# Fitting a nanobody to the helix and glycine loop of an NAD(P)-binding domain

The landmark of this site is a tyrosine at the start of a helix, just past a glycine-rich loop. It belongs to the target, an NAD(P)-binding domain-containing protein from Mesangiospermae. All structures and outcomes here are computed predictions, untested by experiment.

Target: MSGKVVCVTGASGYIASWLVKLLLQKGYAVKGSVRDPEEPKKTEHLRQLEGANERLHLLKGNLLEGFI

Starting nanobody: QVQLQESGGGLVQAGGSLRLSCAASGRTISDYAMAWFRQTPGKEREFVAAIDWPGIMELYADSVKGRLTISRGNAKNTVSLQMNVLKPDDTAVYYCAAERELGGRIEEYWGQGTQVTVSS

Predicted starting complex, target first:
Amino acid sequence: MSGKVVCVTGASGYIASWLVKLLLQKGYAVKGSVRDPEEPKKTEHLRQLEGANERLHLLKGNLLEGFI
Amino acid sequence: QVQLQESGGGLVQAGGSLRLSCAASGRTISDYAMAWFRQTPGKEREFVAAIDWPGIMELYADSVKGRLTISRGNAKNTVSLQMNVLKPDDTAVYYCAAERELGGRIEEYWGQGTQVTVSS
């Protein structure tokens, strides 16, 4: 894996969730912004993705911009 | 509100090409991630391609990599999907979608879809 990190804003959104999924599948680390990282309803589907345990880091939403 | 209208679908022979276009109105799409999805009857909607709002990153499903290209036309407020070397398995209704996060809220809009049929 390349060790590359990609940032995804609004990670709980439908399109953004697909992007997180594909990036994790390709071996990227992902920093995803969500409104509330502690809200299971908005984050559970992301945390369950393959590779998320190791490479997905969810951050409070107003701190990130764009996919990168 | 953003309204999305797909066009460019149709019937094409295997190996052929089509160019889909998605015209947006109501708001500029320069701040939105844009994506194409496709769906056949009785199956869940399948991701095809996405382009981020700066236009730097394009992502593709493995099944279409190397054959389909997503691009932005921000001046015309459009996104396009160039489809080459089409296969019967590419037959589906293709949907354009726009999404952004603003103030912690997700805005998400979908077009009505355009049919692509690839005959052998």

Numbering is sequential along each chain, and changes are always to the binder. Each round starts from the baseline, the best design so far.

## Around the start of the helix

Following A33->V/M57->L/E99->Q, predicted binding is about the same, so the baseline stays. In CDR3, E99 hydrogen-bonds to the backbone of target Y14, I15 and A16, a natural place for an acid because a helix's first turn exposes NH groups. Q99 bonds to target G10 and A16 instead, while binder E101 gains bonds to target G10 and S33, perhaps compensating. V33 makes little contact, and L57 keeps target L23 but loses V6.

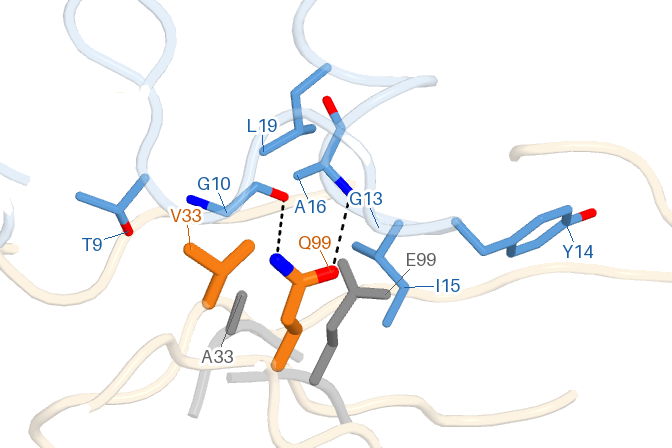
E99->Q and A33->V near target G10, Y14, I15 and A16, with old side chains gray, new ones orange and target residues blue. Throughout, dashed lines are the polar contacts of just the one model drawn; the text goes by what most predictions agree on, which may be fewer bonds.

Carrying I106->M, the binder is expected to attach less firmly. Both CDR3 side chains lie against target G10 and G13, and binder E101 even gains a hydrogen bond, so the contacts don't explain the loss.

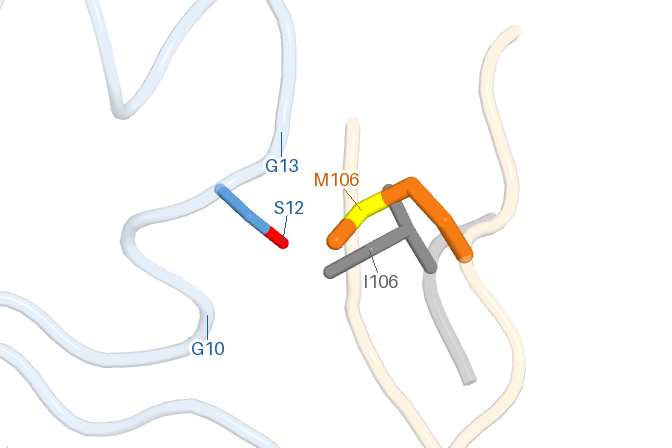
I106->M beside target G10, S12 and G13.

The A35->W variant is predicted to associate far less readily than the baseline. The small CDR1 alanine rests against target I15, whereas tryptophan leaves no reliable bound arrangement, probably for lack of room.

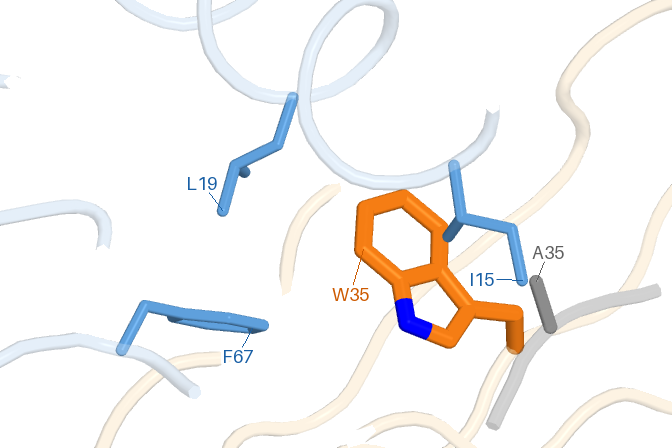
A35->W with target I15, L19 and F67.

## CDR2 and the hydrophobic face

With D52->M, the design likely ranks above the baseline as a binder, and replaces it. The CDR2 aspartate has no lasting contact, but methionine reaches target V6 on a strand and L19 on the helix. Binder M57 also picks up target Y28. A flexible, nonpolar chain plausibly suits this greasy surface better than a short acid.

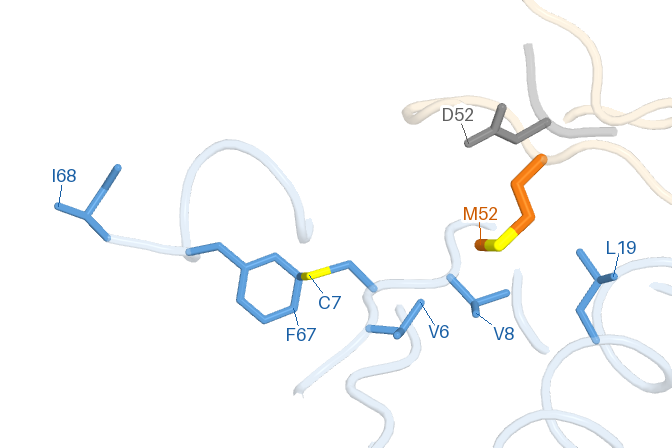
D52->M near target V6, V8 and L19.

Modelled with the target, A35->V/L59->N/E108->F appears a much weaker binder, with no dependable placement. In the baseline, L59 of CDR2 spans target L19, L22, L23 and K26, while E108 only grazes target Y14. Polar asparagine may suit that helix face poorly, or valine may crowd target I15; this round cannot separate them.

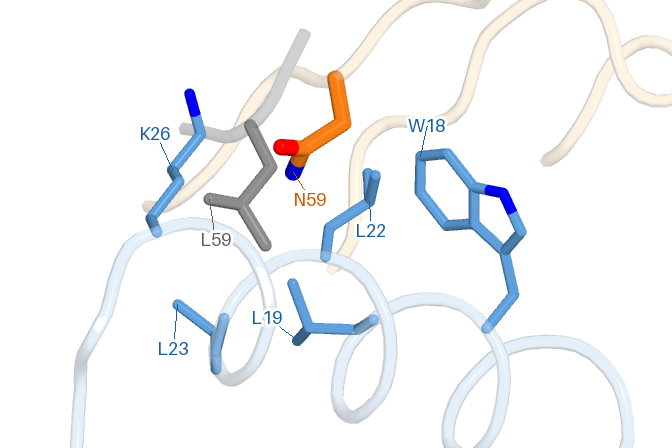
L59->N facing target L19, L22, L23 and K26.

Following M52->L/P54->N/E101->D, predicted binding is reduced. L52 holds target L19 but misses V6, and N54 gives up proline's faint contact with target T9. D101 adds a hydrogen bond to the backbone of target G10. Leucine's shorter reach is a reasonable suspect, though it isn't tested alone.

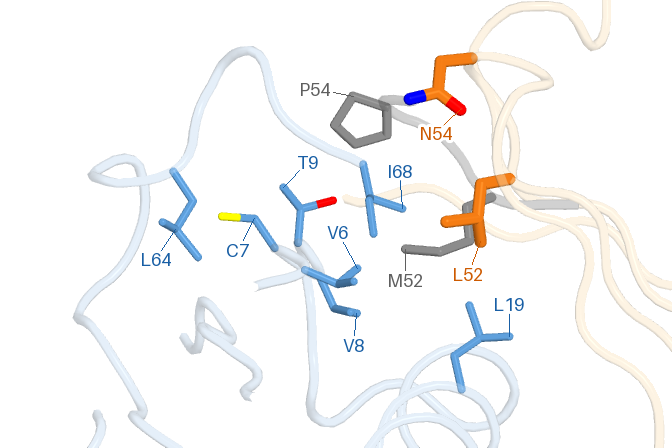
M52->L and P54->N near target V6, T9 and L19.

Carrying M57->I/A98->K/G104->F, the binder is expected to attach about as firmly, and the baseline stands. I57 adds target V6 and L23 to its Y28 contact, F104 settles against target R35, and K98 stays marginal. Lost packing between binder A35 and target I15, and between binder E101 and target G10, may offset these gains.

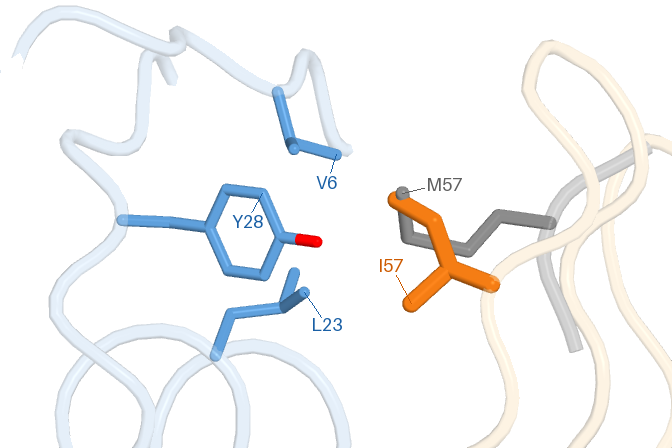
M57->I among target V6, L23 and Y28.

## Along the helix and its adjoining loop

The A50->L/A97->E/I106->L variant is predicted to associate far less readily, and cannot be placed with confidence. Binder A50 and A97 just brush target L19 and I15, respectively. Larger residues may not fit there, and glutamate could bury a charge, though the change at 106 may also contribute.

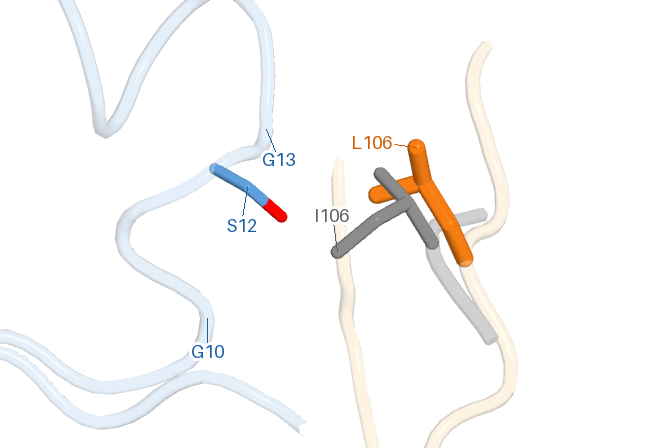
I106->L by target G10, S12 and G13.

With L59->P/G104->A/E108->D, the binder likely ranks far below the baseline. P59 retains only target L19 from leucine's broad footprint, and binder M52 loses target V6. Proline may also distort the binder's strand. A104 gains packing with target R35 and a backbone hydrogen bond to K42, evidently not enough, while D108 remains peripheral.

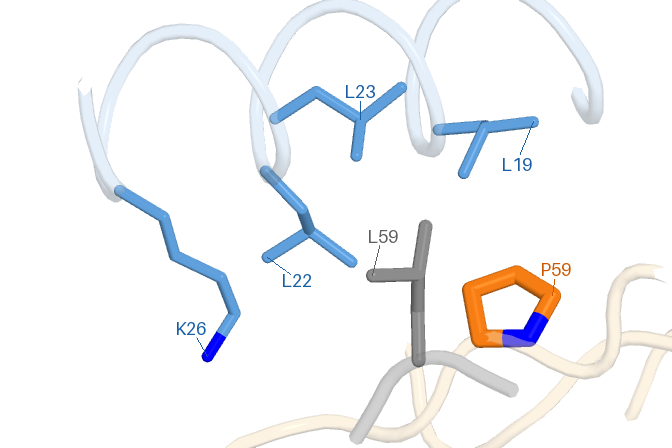
L59->P opposite target L19, L22, L23 and K26.

In the modelled complex, A35->G/P54->K/I106->F seems a much weaker binder. Without its methyl group, position 35 hardly reaches target I15. F106 shifts from target G10 toward S12 while keeping G13, and K54 only skims target G66. Binder M52 and L59 lose target V6 and L23, respectively, suggesting a wider disturbance.

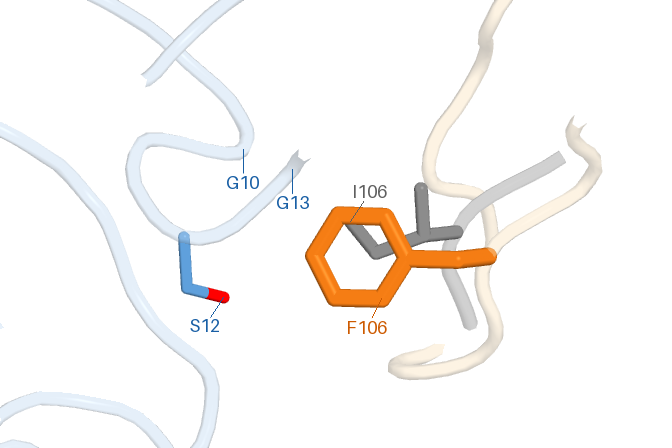
I106->F next to target G10, S12 and G13.

Following A35->V/L59->F/A97->L, predicted binding is greatly reduced, and no trustworthy complex emerges. Every change adds bulk against the target helix, at I15 or along its leucines, so overcrowding is a plausible cause.

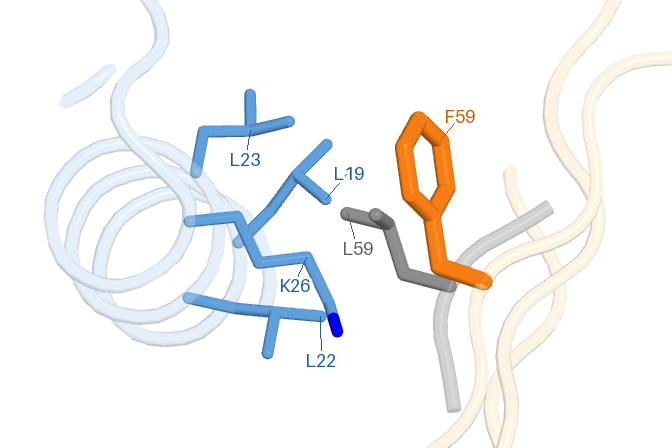
L59->F with target L19, L22, L23 and K26.

Carrying A33->D/P54->N/E101->D, the binder is expected to attach more firmly, and becomes the baseline. In CDR1, D33 packs against target L19, where alanine only grazed I15. D101 keeps target G10, hydrogen-bonds to its backbone and also meets T9, so the shorter acid may fit this loop better. N54 has no stable partner.

The same changes at 54 and 101 fared worse alongside M52->L. That points to keeping M52, adding D33, or both as the difference.

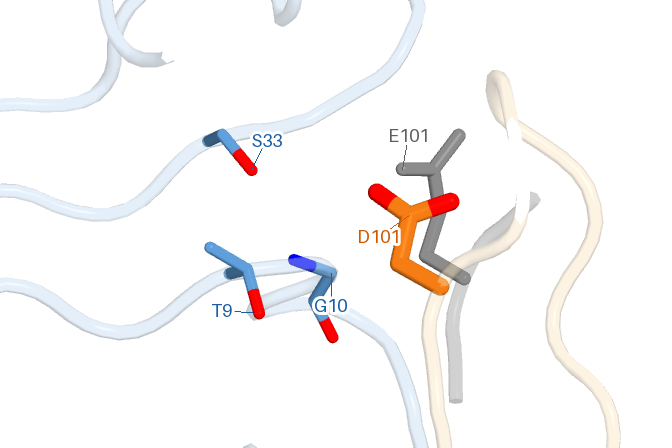
E101->D near target T9, G10 and S33.

The A97->M variant is predicted to associate far less readily. At the base of CDR3, methionine turns a faint contact into packing with target Y14 and I15, and binder E108 gains a bond to the backbone of target Y14. Those contacts don't account for the drop; the bulk may strain a tight fit.

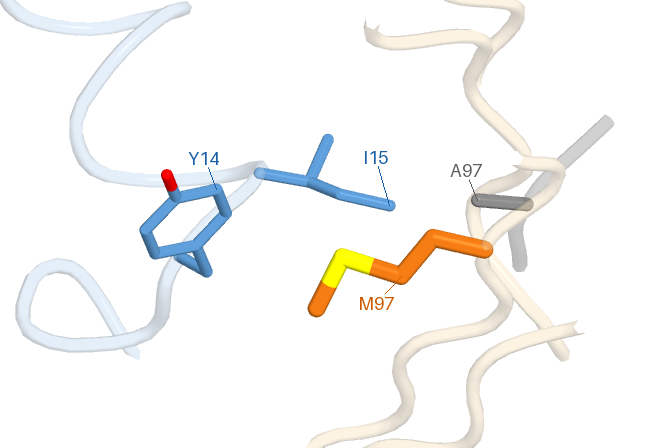
A97->M beside target Y14 and I15.

## The CDR3 rim

With G55->S/I56->G/E108->R, the binder likely ranks above the baseline, and all these changes carry forward. R108 lies against target Y14, which glutamate scarcely reached, and arginine generally pairs well with aromatic rings. Positions 55 and 56 make no steady contact before or after, but their neighbors engage the target strand: M52 reaches target V8, W53 hydrogen-bonds to target T9, and N54 to the backbone of target C7. The gain could come from arginine, a reshaped CDR2, or both.

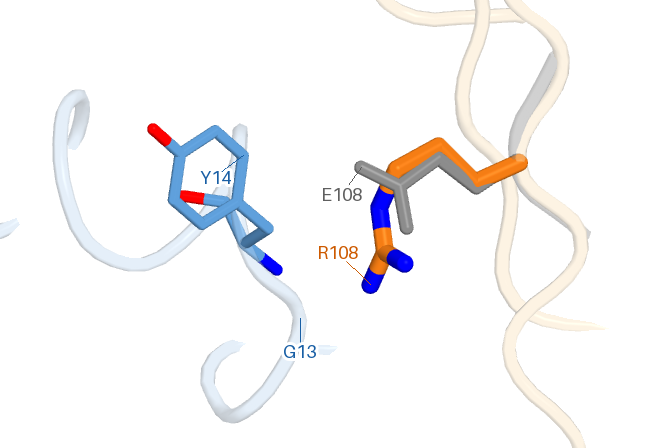
E108->R by target G13 and Y14.

As modelled, G103->S/G104->A/I106->E appears a much weaker binder. E106 loses isoleucine's packing against target G10 and G13. S103 only brushes target R35, and a backbone hydrogen bond from A104 to that arginine doesn't rescue the design. A charged side chain may cover the glycine loop poorly, or CDR3 may need its own glycines.

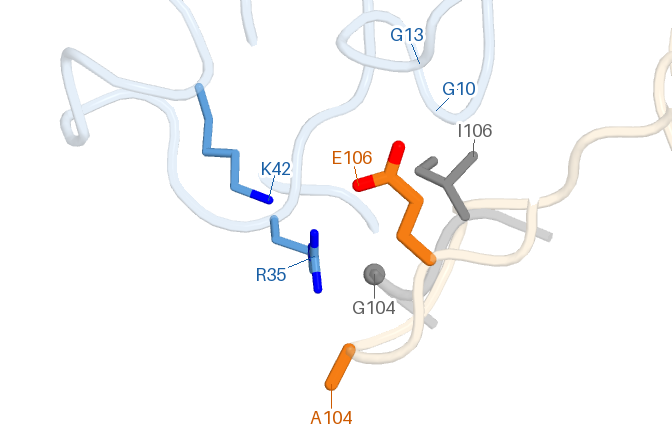
I106->E and G104->A near target G10, G13, R35 and K42.

Following L59->I/I106->P/R108->K, predicted binding is reduced. I59 keeps the target leucines but drops K26, P106 leaves the glycine loop, and binder D33 loses target L19. K108 still meets target Y14, making the lost packing elsewhere the likelier explanation.

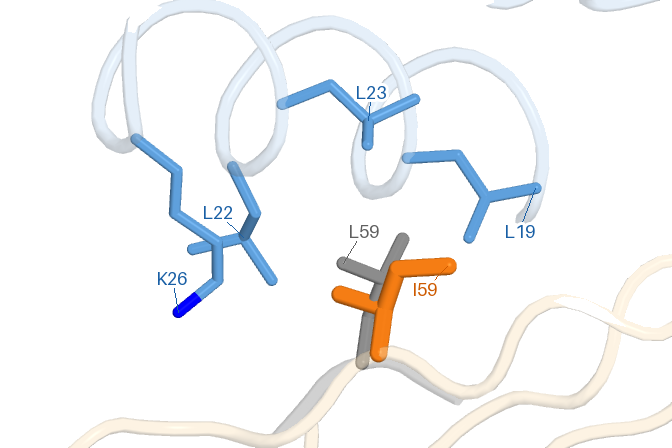
L59->I facing target L19, L22, L23 and K26.

## CDR2 and the target strand

Carrying M52->D/D101->E/R108->E, the binder is expected to attach less firmly. Each reversion gives something up: D52 loses target V6 and V8, E101 loses the hydrogen bond to target G10, and E108 hardly reaches target Y14.

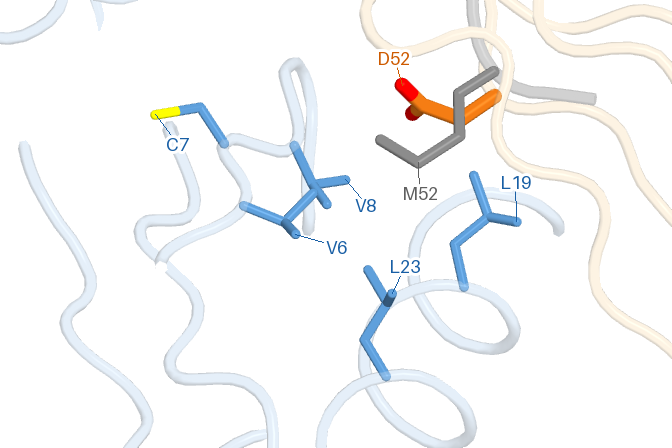
M52->D near target V6, V8 and L19.

The M52->D/N54->P/D101->E variant is predicted to associate less readily. The same losses at 52 and 101 recur, this time with R108 in place. P54 finds target I68 but forfeits the bond to target C7, and binder W53 loses its bond to target T9.

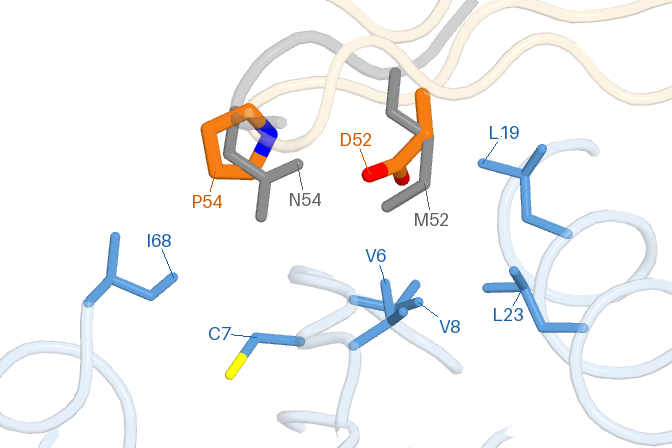
M52->D and N54->P with target V6, C7, V8 and I68.

With M52->F/N54->T/G104->I, the binder likely ranks far below the baseline. F52 keeps only target L19, the hydrogen bonds to target C7 and T9 disappear, and I104 merely grazes target R35. Hydrophobicity alone seems insufficient at 52, although the other changes may share the blame.

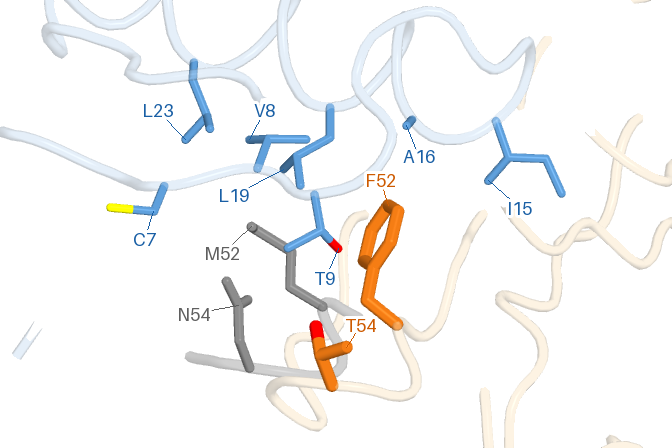
M52->F and N54->T near target C7, V8, T9 and L19.

## The interface as a whole

The best design carries A33->D/D52->M/P54->N/G55->S/I56->G/E101->D/E108->R and is predicted to bind far better than the start, with a confidently modelled interface.

Final nanobody: QVQLQESGGGLVQAGGSLRLSCAASGRTISDYDMAWFRQTPGKEREFVAAIMWNSGMELYADSVKGRLTISRGNAKNTVSLQMNVLKPDDTAVYYCAAERDLGGRIERYWGQGTQVTVSS

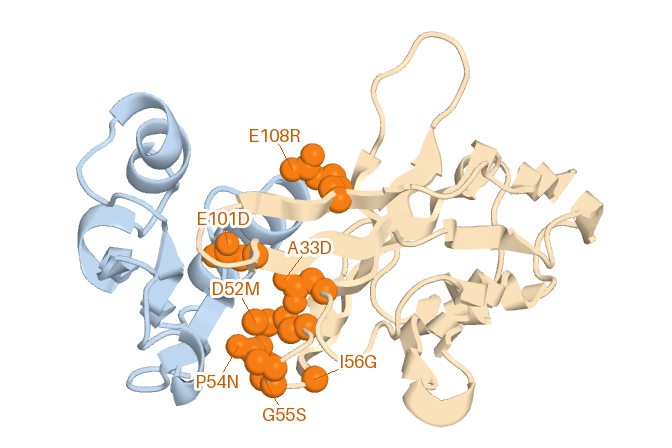
The final complex, with the target pale blue, the binder pale orange and changed side chains as orange spheres.

The predictions favor a binder that covers the target's hydrophobic helix and neighboring strand. Methionine at 52 is the only gain shown in isolation, and it finally bridges target V6, V8 and L19. Leucine at 59 covers the helix's leucines, helped by M57, while framework F37, F47 and W110 sit around target Y14 and W18.

At the glycine loop and helix start, the favored binder has isoleucine at 106 for packing, with E99 and D101 bonding to exposed backbone. D33, N54 and R108 add contacts, but like D101 they arrive with other changes, so their individual worth is uncertain.

The predictions also favor keeping alanine at binder positions 35 and 97, next to target I15. Avoid bulk there, an acid at 52, and combinations that strip packing from 59 or 106, even when they offer new contacts elsewhere.